# A nanobody against a Chloroflexus glutaredoxin domain

A phenylalanine on one helix is the landmark of this site on a glutaredoxin domain-containing protein from Chloroflexus. Beside the helix runs a strand, and a nanobody binder spans both. Nothing here has been made or tested: the structures and binding effects are all predictions.

The target: MAWQLTLYSAADCDDTAQTRALLHERQIVFHEHSIDHDPVAEQFVVFINGGYRSTPTLVFAAGRFKLVVTEPTEAELETALQIAAGLPPAH

The starting nanobody: QVQLVESGGGLVQAGGSLRLSCAASGYSVSDLDNGWYRQAPGKERELVAGILSDGGRTYYADSVKGRFTISRDNAKNTVYLQMNSLKPEDTAVYYCAALYQGGIRLEYWGQGTQVTVSS

In silico complex, binder last:
């Protein structure tokens, strides 16, 4: 894999459970980061979502790039995976 | 193609000031969200300051509020981070970033510039 994946989540978010299941179905390795008790992570999520505290937020990190997708549908997740596969490797 | 080049880093005494610049090409800084991140040794990269393209709303890490100011100059296509009252804990590599808005977004980072604050 050329990238690392972080799933930013919050408690009581049904969309997070759905996204987690899609990732597990595809056997994709990811790190889950809750924003509920992490003001730094929460501020990051708000910033990259244009002012909204939106979860789940997926971040694929590769080299000098981050690919961000928020509240993905299955189709959006597949598109993000295809784009991420073309990113340069992480350091 | 998007390129971001940071400059303005260096060694500074505690209590001093630095202004970081991020020269952008391949896009207009008014069209994208821009941010400054930092990474100290042994720590994960964290958002320091952000400025949204829509409305110009700004965000700051609590540790830098009141000391750092993000801004942009559309005519020079450049994003700035004014850093005042610098502390040794501000020592880090600082990265400029640009984020396209949309459903699936790509954030570009520059190469980084070192800031070292001595006591």
């Amino acid at each position: 894999m050329a990238w690392q994946l972080t799933l930013y989540s919050a408690a009581d978010c049904d969309d997070t459970a759905q996204t987690r299941a899609l990732l597990h179905e595809r056997q994709i390795v990811f790190h889950e980061h809750s924003i509920d008790h992490d003001p730094v992570a929460e501020q990051f999520v708000v910033f990259i979502n244009g002012g909204y505290r939106s979860t789940p937020t997926l971040v694929f990190a590769a080299g000098r790039f981050k690919l961000v997708v928020t509240e993905p549908t299955e189709a959006e997740l597949e598109t993000a995976l295809q784009i991420a596969a073309g990113l340069p490797p992480a350091h | 193609q998007v390129q971001l080049v940071e400059s303005g880093g260096g060694l500074v005494q505690a209590g001093g000031s630095l202004r970081l610049s991020c020269a952008a090409s391949g896009y207009s800084v008014s069209d994208l969200d821009n941010g400054w991140y930092r990474q100290a040794p042994g720590k994960e990269r964290e958002l320091v300051a952000g400025i949204l393209s829509d409305g110009g709303r700004t965000y700051y890490a609590d540790s830098v509020k009141g000391r750092f100011t993000i801004s942009r100059d559309n005519a020079k296509n450049t994003v700035y981070l004014q850093m005042n009252s610098l502390k040794p804990e501000d020592t880090a590599v600082y990265y400029c970033a640009a984020l396209y808005q949309g459903g699936i977004r790509l954030e570009y980072w520059g190469q980084g510039t070192q800031v070292t604050v001595s006591s």

Numbering is sequential along each chain, with no antibody scheme. That phenylalanine is the target's F47, surrounded by binder residues D33, L47 and L52. The binder's CDR3 and neighboring W109 follow the target's strand, making backbone hydrogen bonds to V68, K66 and R64. Each candidate edits the incumbent, the best design so far.

## CDR2 and CDR3 along the helix and strand

Is I51Y+L106Q predicted to bind more or less avidly than the starting design? About equally, so the incumbent stays. In CDR2, either residue at 51 only grazes the target's F47. In CDR3, L106 rests against the target's F65 and L67, whereas glutamine just brushes them and K66, and the binder's Y108 loses F65. That packing may be dispensable, though the paired edit could hide offsetting effects.

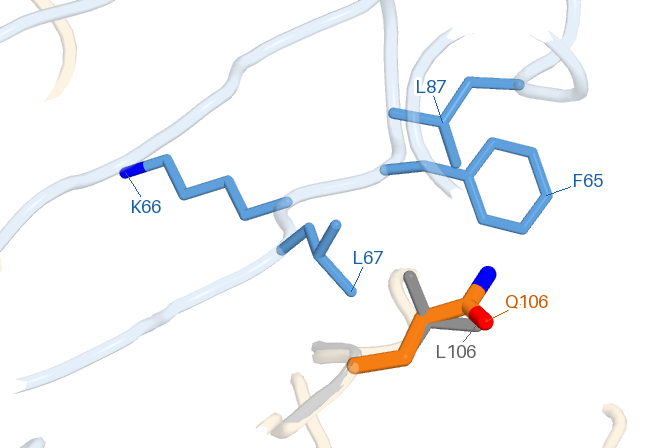
L106Q near the target's F65, K66, L67 and L87, with the old side chain gray, the new one orange and target residues blue. In every panel, a dashed line is a polar contact in that particular model; the text counts only contacts that most of the models share.

Is L52N+R57K likely to strengthen binding? No, it probably weakens it greatly. In the incumbent's CDR2, L52 lies against the target's F47 and G50, while R57 skims its G50 and G51. The candidate has no reliable pose to inspect. Putting a polar amide against an aromatic ring is a plausible cause, but the edits are not separated here.

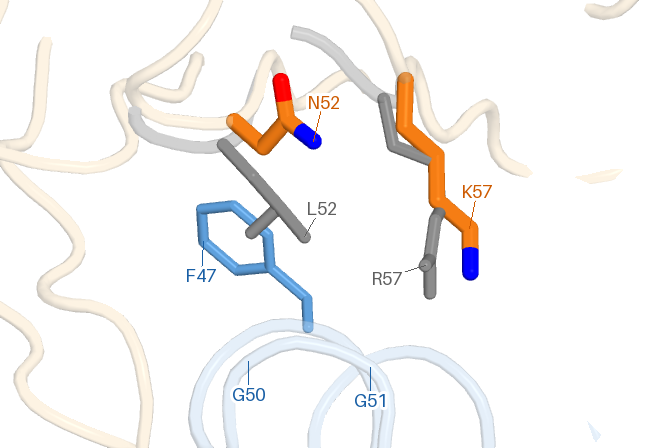
L52N+R57K laid onto the earlier design's pose, beside the target's F47, G50 and G51.

Does Y100S hurt predicted binding? No, it helps, and this candidate becomes the incumbent. Neither tyrosine nor serine at this CDR3 position keeps steady contact with the target, and the binder's I104 even loses the target's A80. The contacts do not explain the gain.

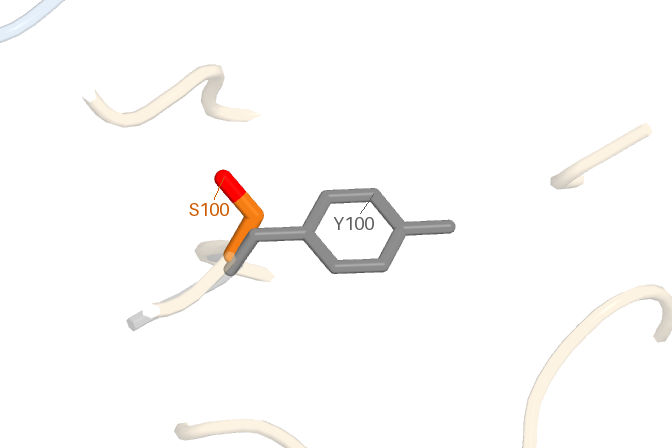
Y100S, with no target residue near enough to draw.

Would you expect G50D to loosen the binder's hold? Yes, the modelled hold is far looser. The binder's G50, in CDR2, lightly touches the target's F47, and with aspartate no dependable pose emerges. Glycine may leave room for the ring, where a carboxylate would add bulk and a poorly solvated charge.

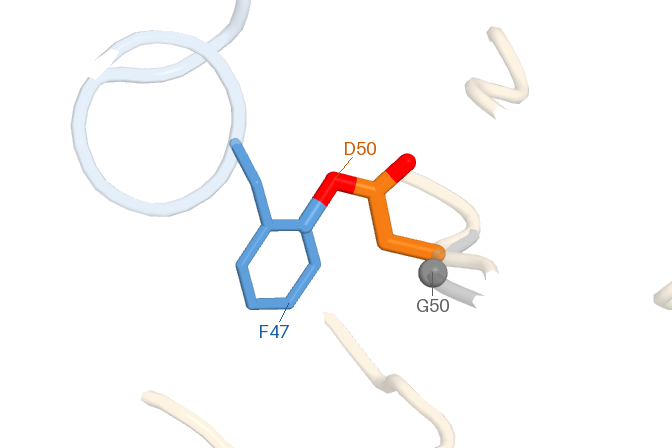
The binder's G50D edit beside the target's F47.

## CDR3 between the target's I48 and E76

How does L99P change affinity? It probably lowers it sharply. The binder's L99 sits against the target's I48, a hydrophobic pairing, and the proline candidate cannot be placed with confidence. Proline shortens the side chain's reach and constrains the backbone, either of which could unsettle CDR3.

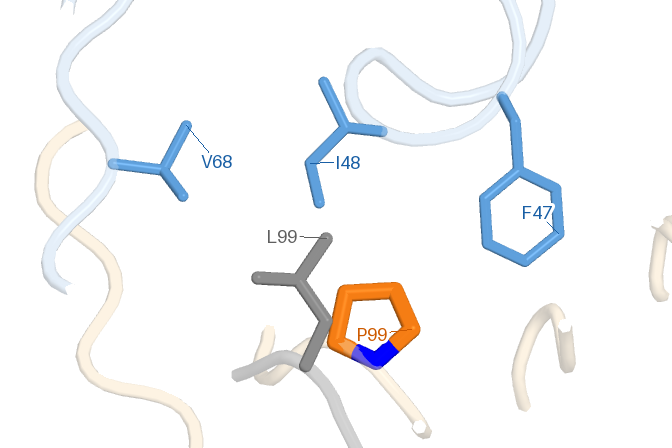
L99P near the target's F47, I48 and V68.

Should L99D bind more or less avidly than the incumbent? Far less, by prediction. Again the leucine that meets the target's I48 is gone, and no trustworthy pose remains. Aspartate branches much as leucine does, but its charge likely suits this oily surface poorly.

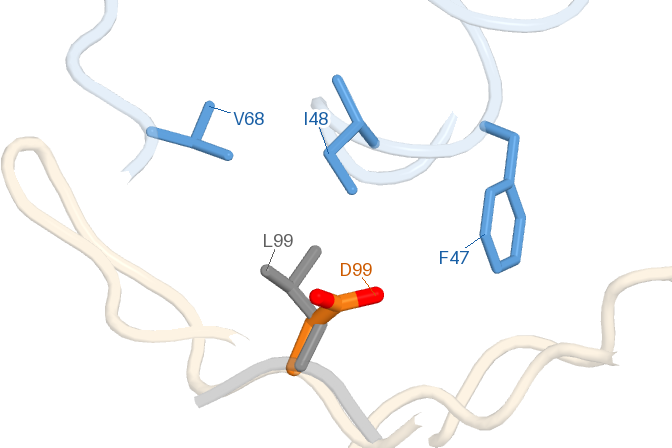
L99D near the target's F47, I48 and V68.

Is G103R likely to strengthen binding? Yes, likely, and it joins Y100S in the incumbent. Glycine at this CDR3 position only skirts the target's V68, V69 and T70. Arginine hydrogen-bonds to the backbone of T70 and E71, lies against E76 and forms a salt bridge with it. A long, positive side chain seems well matched to this patch of backbone and acid.

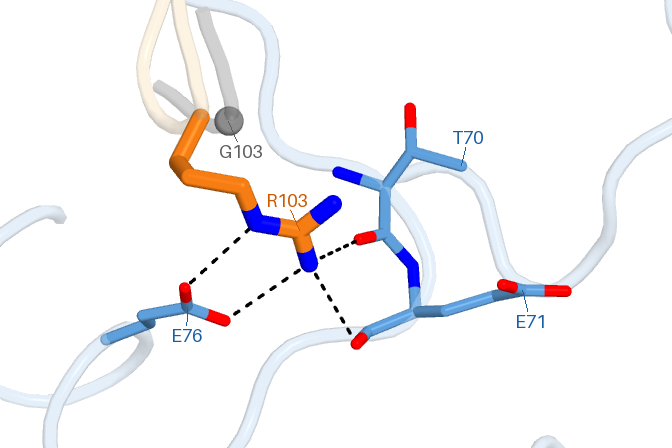
G103R with the target's T70, E71 and E76.

Does I104T hurt binding in the model? Yes, and the incumbent stays. The binder's I104 nestles among the target's L67, V69, T79 and A80, where strand meets helix. Threonine keeps only L67. The binder's R103 gains a backbone hydrogen bond to the target's T70, but this apparently cannot make up for a smaller, more polar side chain in a largely hydrophobic hollow.

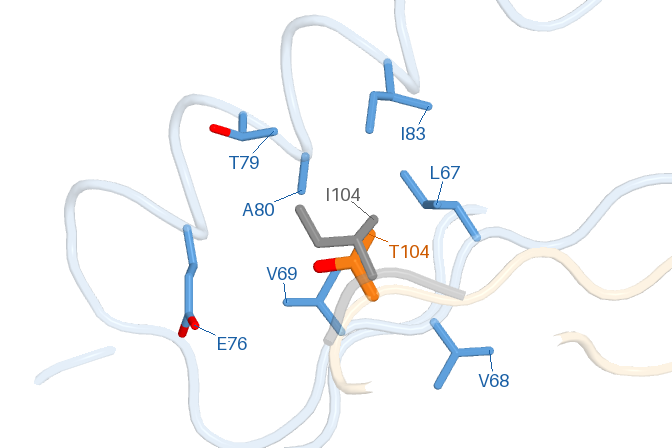
I104T among the target's L67, V68, V69, E76, T79, A80 and I83.

## The helix face and its surroundings

Would you expect R57K+Y59Q to loosen the hold? No, it is predicted to tighten it, and both CDR2 edits enter the incumbent. R57 hydrogen-bonds to the backbone of the target's G50, while lysine finds no steady partner. At 59, tyrosine's contact with the target's V46 gives way to a glutamine that hydrogen-bonds to the backbone of Q43 and leans on F47. The binder's L47 loses the target's Q43. Since R57K is tolerated here, L52N becomes the likelier cause of the earlier collapse.

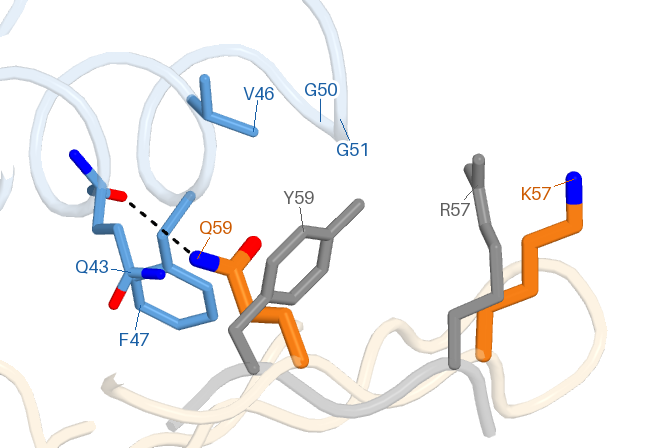
R57K+Y59Q beside the target's Q43, V46, F47, G50 and G51.

How does D31T change affinity? It probably leaves it about unchanged, and the edit is not kept. Neither side chain at this CDR1 position steadily reaches the target. Elsewhere, the binder's R103 picks up packing against the target's E76, with no evident benefit.

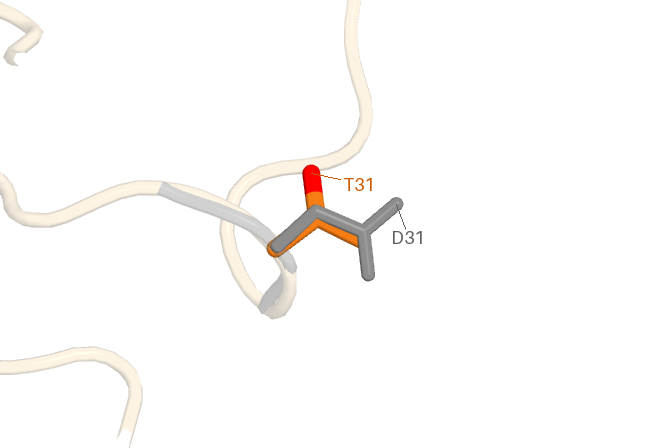
D31T, with no target residue within drawing range.

Is Q59Y predicted to bind more or less avidly than the incumbent? Less avidly. The restored tyrosine regains the target's V46 but gives up glutamine's hydrogen bond to the Q43 backbone and its contact with F47. Added packing from the binder's L47 on the target's Q43, and from its E107 on the target's K66, does not compensate. Because K57 stays put, this candidate isolates a preference for glutamine, plausibly through that hydrogen bond.

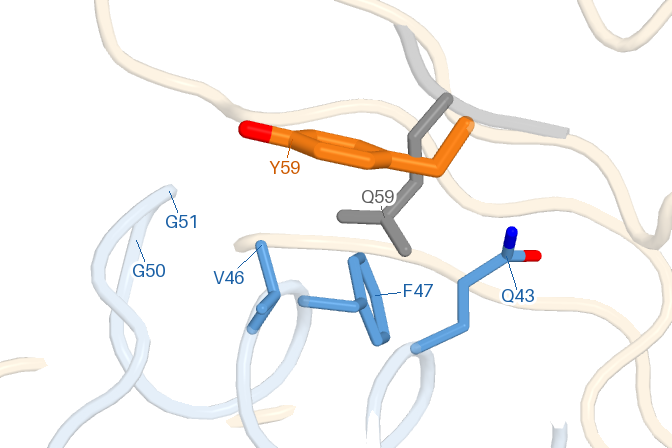
Q59Y beside the target's Q43, V46, F47, G50 and G51.

Is L99G likely to strengthen binding? No, it probably weakens it, though less than proline or aspartate does. Glycine loses the target's I48, and the binder's D33 and I104 lose F47 and A80, respectively. The binder's R103 rearranges against the target's T70 and E76, and its R45 comes near the like-charged target residue K66. All three replacements suggest that leucine's hydrophobic bulk matters, and that an empty space costs less than a mismatch.

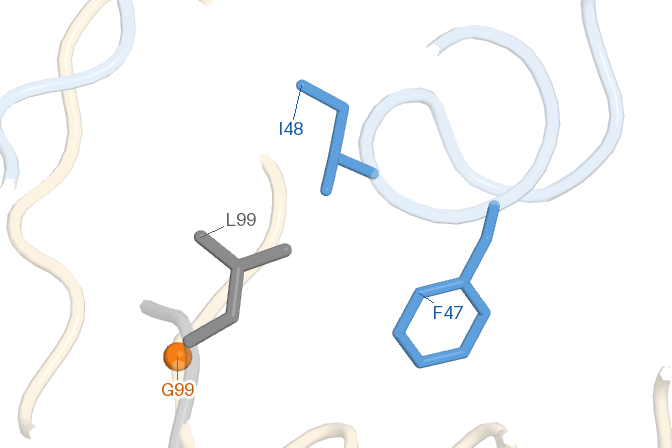
L99G near the target's F47 and I48.

## CDR2 and the strand pairing

Does Q59Y+E107L hurt predicted binding? Yes, it does. Tyrosine touches the target's V46 and F47 but lacks the hydrogen bond to Q43. In CDR3, leucine keeps glutamate's backbone bond to the target's K66 and adds packing there, while the binder's Y108 loses F65 and W109 loses its backbone bond to R64. Q59Y is unfavorable alone, so the share owed to E107L is unclear.

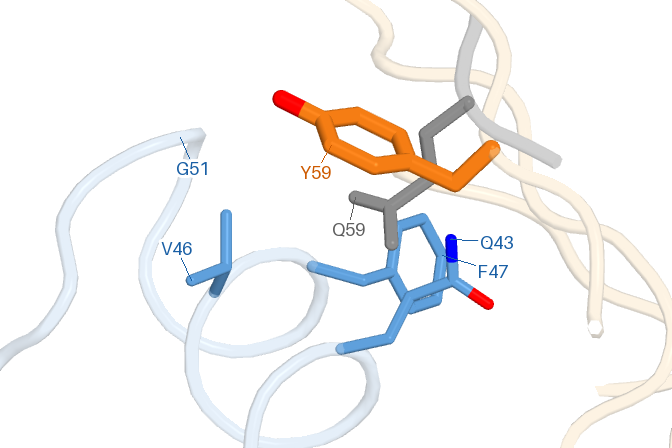
The Q59Y edit of this pair, with the target's Q43, V46, F47 and G51.

Would you expect D31T+Q59Y to loosen the hold? Yes, the computed hold is looser. Position 31 stays out of steady contact. Tyrosine now spreads across the target's Q43, V46, F47 and G51, and the binder's L47 regains Q43, yet glutamine's hydrogen bond is missing. With D31T neutral alone, the tyrosine is the likely cause, despite its broader contact.

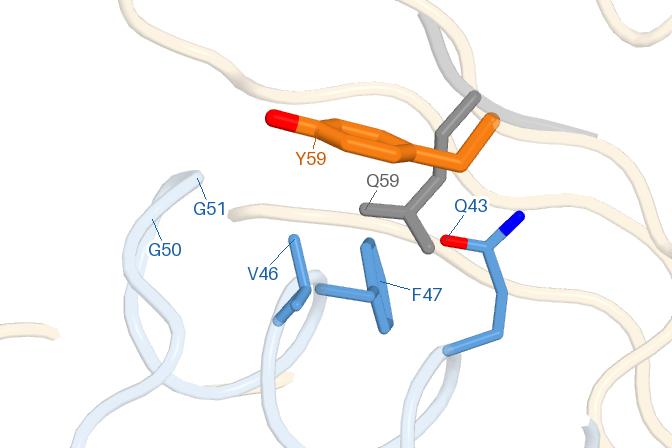
The Q59Y edit of this pair, against the target's Q43, V46, F47, G50 and G51.

How does E107S change affinity? It probably lowers it a great deal. Serine keeps the backbone pairing with the target's K66, adds a hydrogen bond to that backbone and packs against the residue. The binder's L99 and R103 gain contact with the target's V68 and E76, while its D33 and L106 lose F47 and F65. These shifts do not readily explain so large a drop. Lost charge near K66 might contribute, but glutamate shows no salt bridge there, and the E107L candidate also lacks that charge yet suffers less.

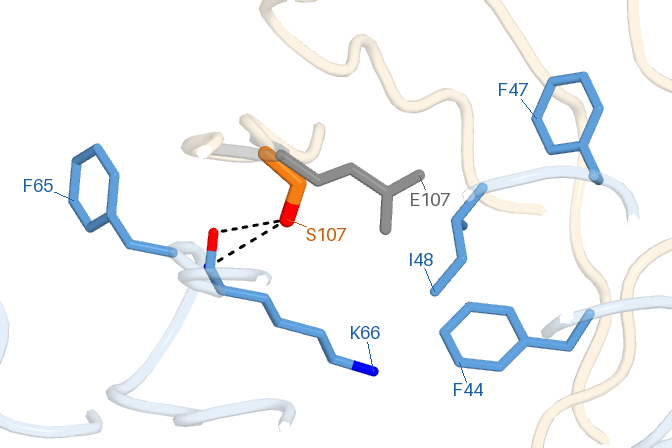
E107S with the target's F44, F47, I48, F65 and K66.

Should I51L bind more or less avidly than the incumbent? About equally, by prediction, so it is not adopted. Both isomers make only glancing contact with the target's F47, which fits a position contributing little directly.

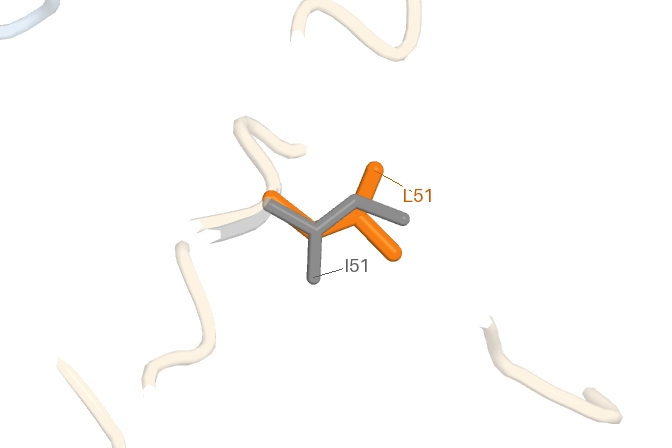
I51L, with no target residue close enough to show.

## What this target wants

The best design overall carries R57K+Y59Q+Y100S+G103R. It has a confidently modelled interface and is predicted to bind far better than the start.

Its sequence: QVQLVESGGGLVQAGGSLRLSCAASGYSVSDLDNGWYRQAPGKERELVAGILSDGGKTQYADSVKGRFTISRDNAKNTVYLQMNSLKPEDTAVYYCAALSQGRIRLEYWGQGTQVTVSS

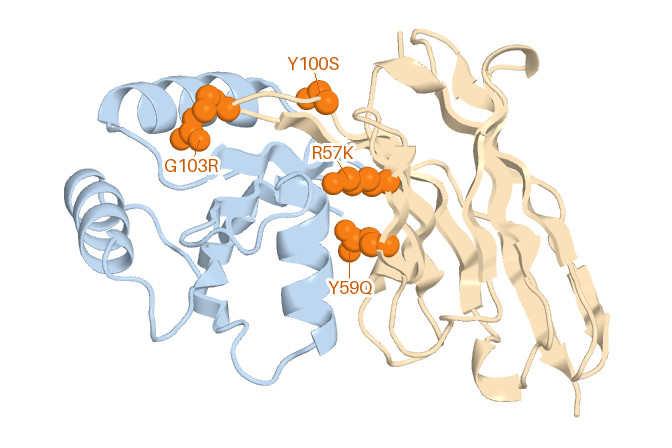
The final complex, with the target pale blue, the binder pale orange and side chains that differ from the start as orange spheres.

On the target's F47 helix, the predictions favor hydrophobic cover with one well-placed polar group. Keep the binder's L99 against I48 and, more tentatively, L52 against F47, with room left by glycine at binder position 50. Glutamine at 59, able to reach the target's Q43 backbone, is preferred to tyrosine.

Along the target's strand, the modelled interface rests on backbone pairing from the binder's R105, E107 and W109. The predictions favor a bulky hydrophobic residue at 104 for the hollow around the target's L67 and V69, and arginine at 103 to meet E76. They also prefer serine to tyrosine at 100 and glutamate to serine at 107, for reasons the contacts leave open.

Binder positions 31 and 51 tolerate the edits tried. Avoid aspartate at 50 or 99, proline or glycine at 99, and threonine at 104, all of which are predicted to weaken binding.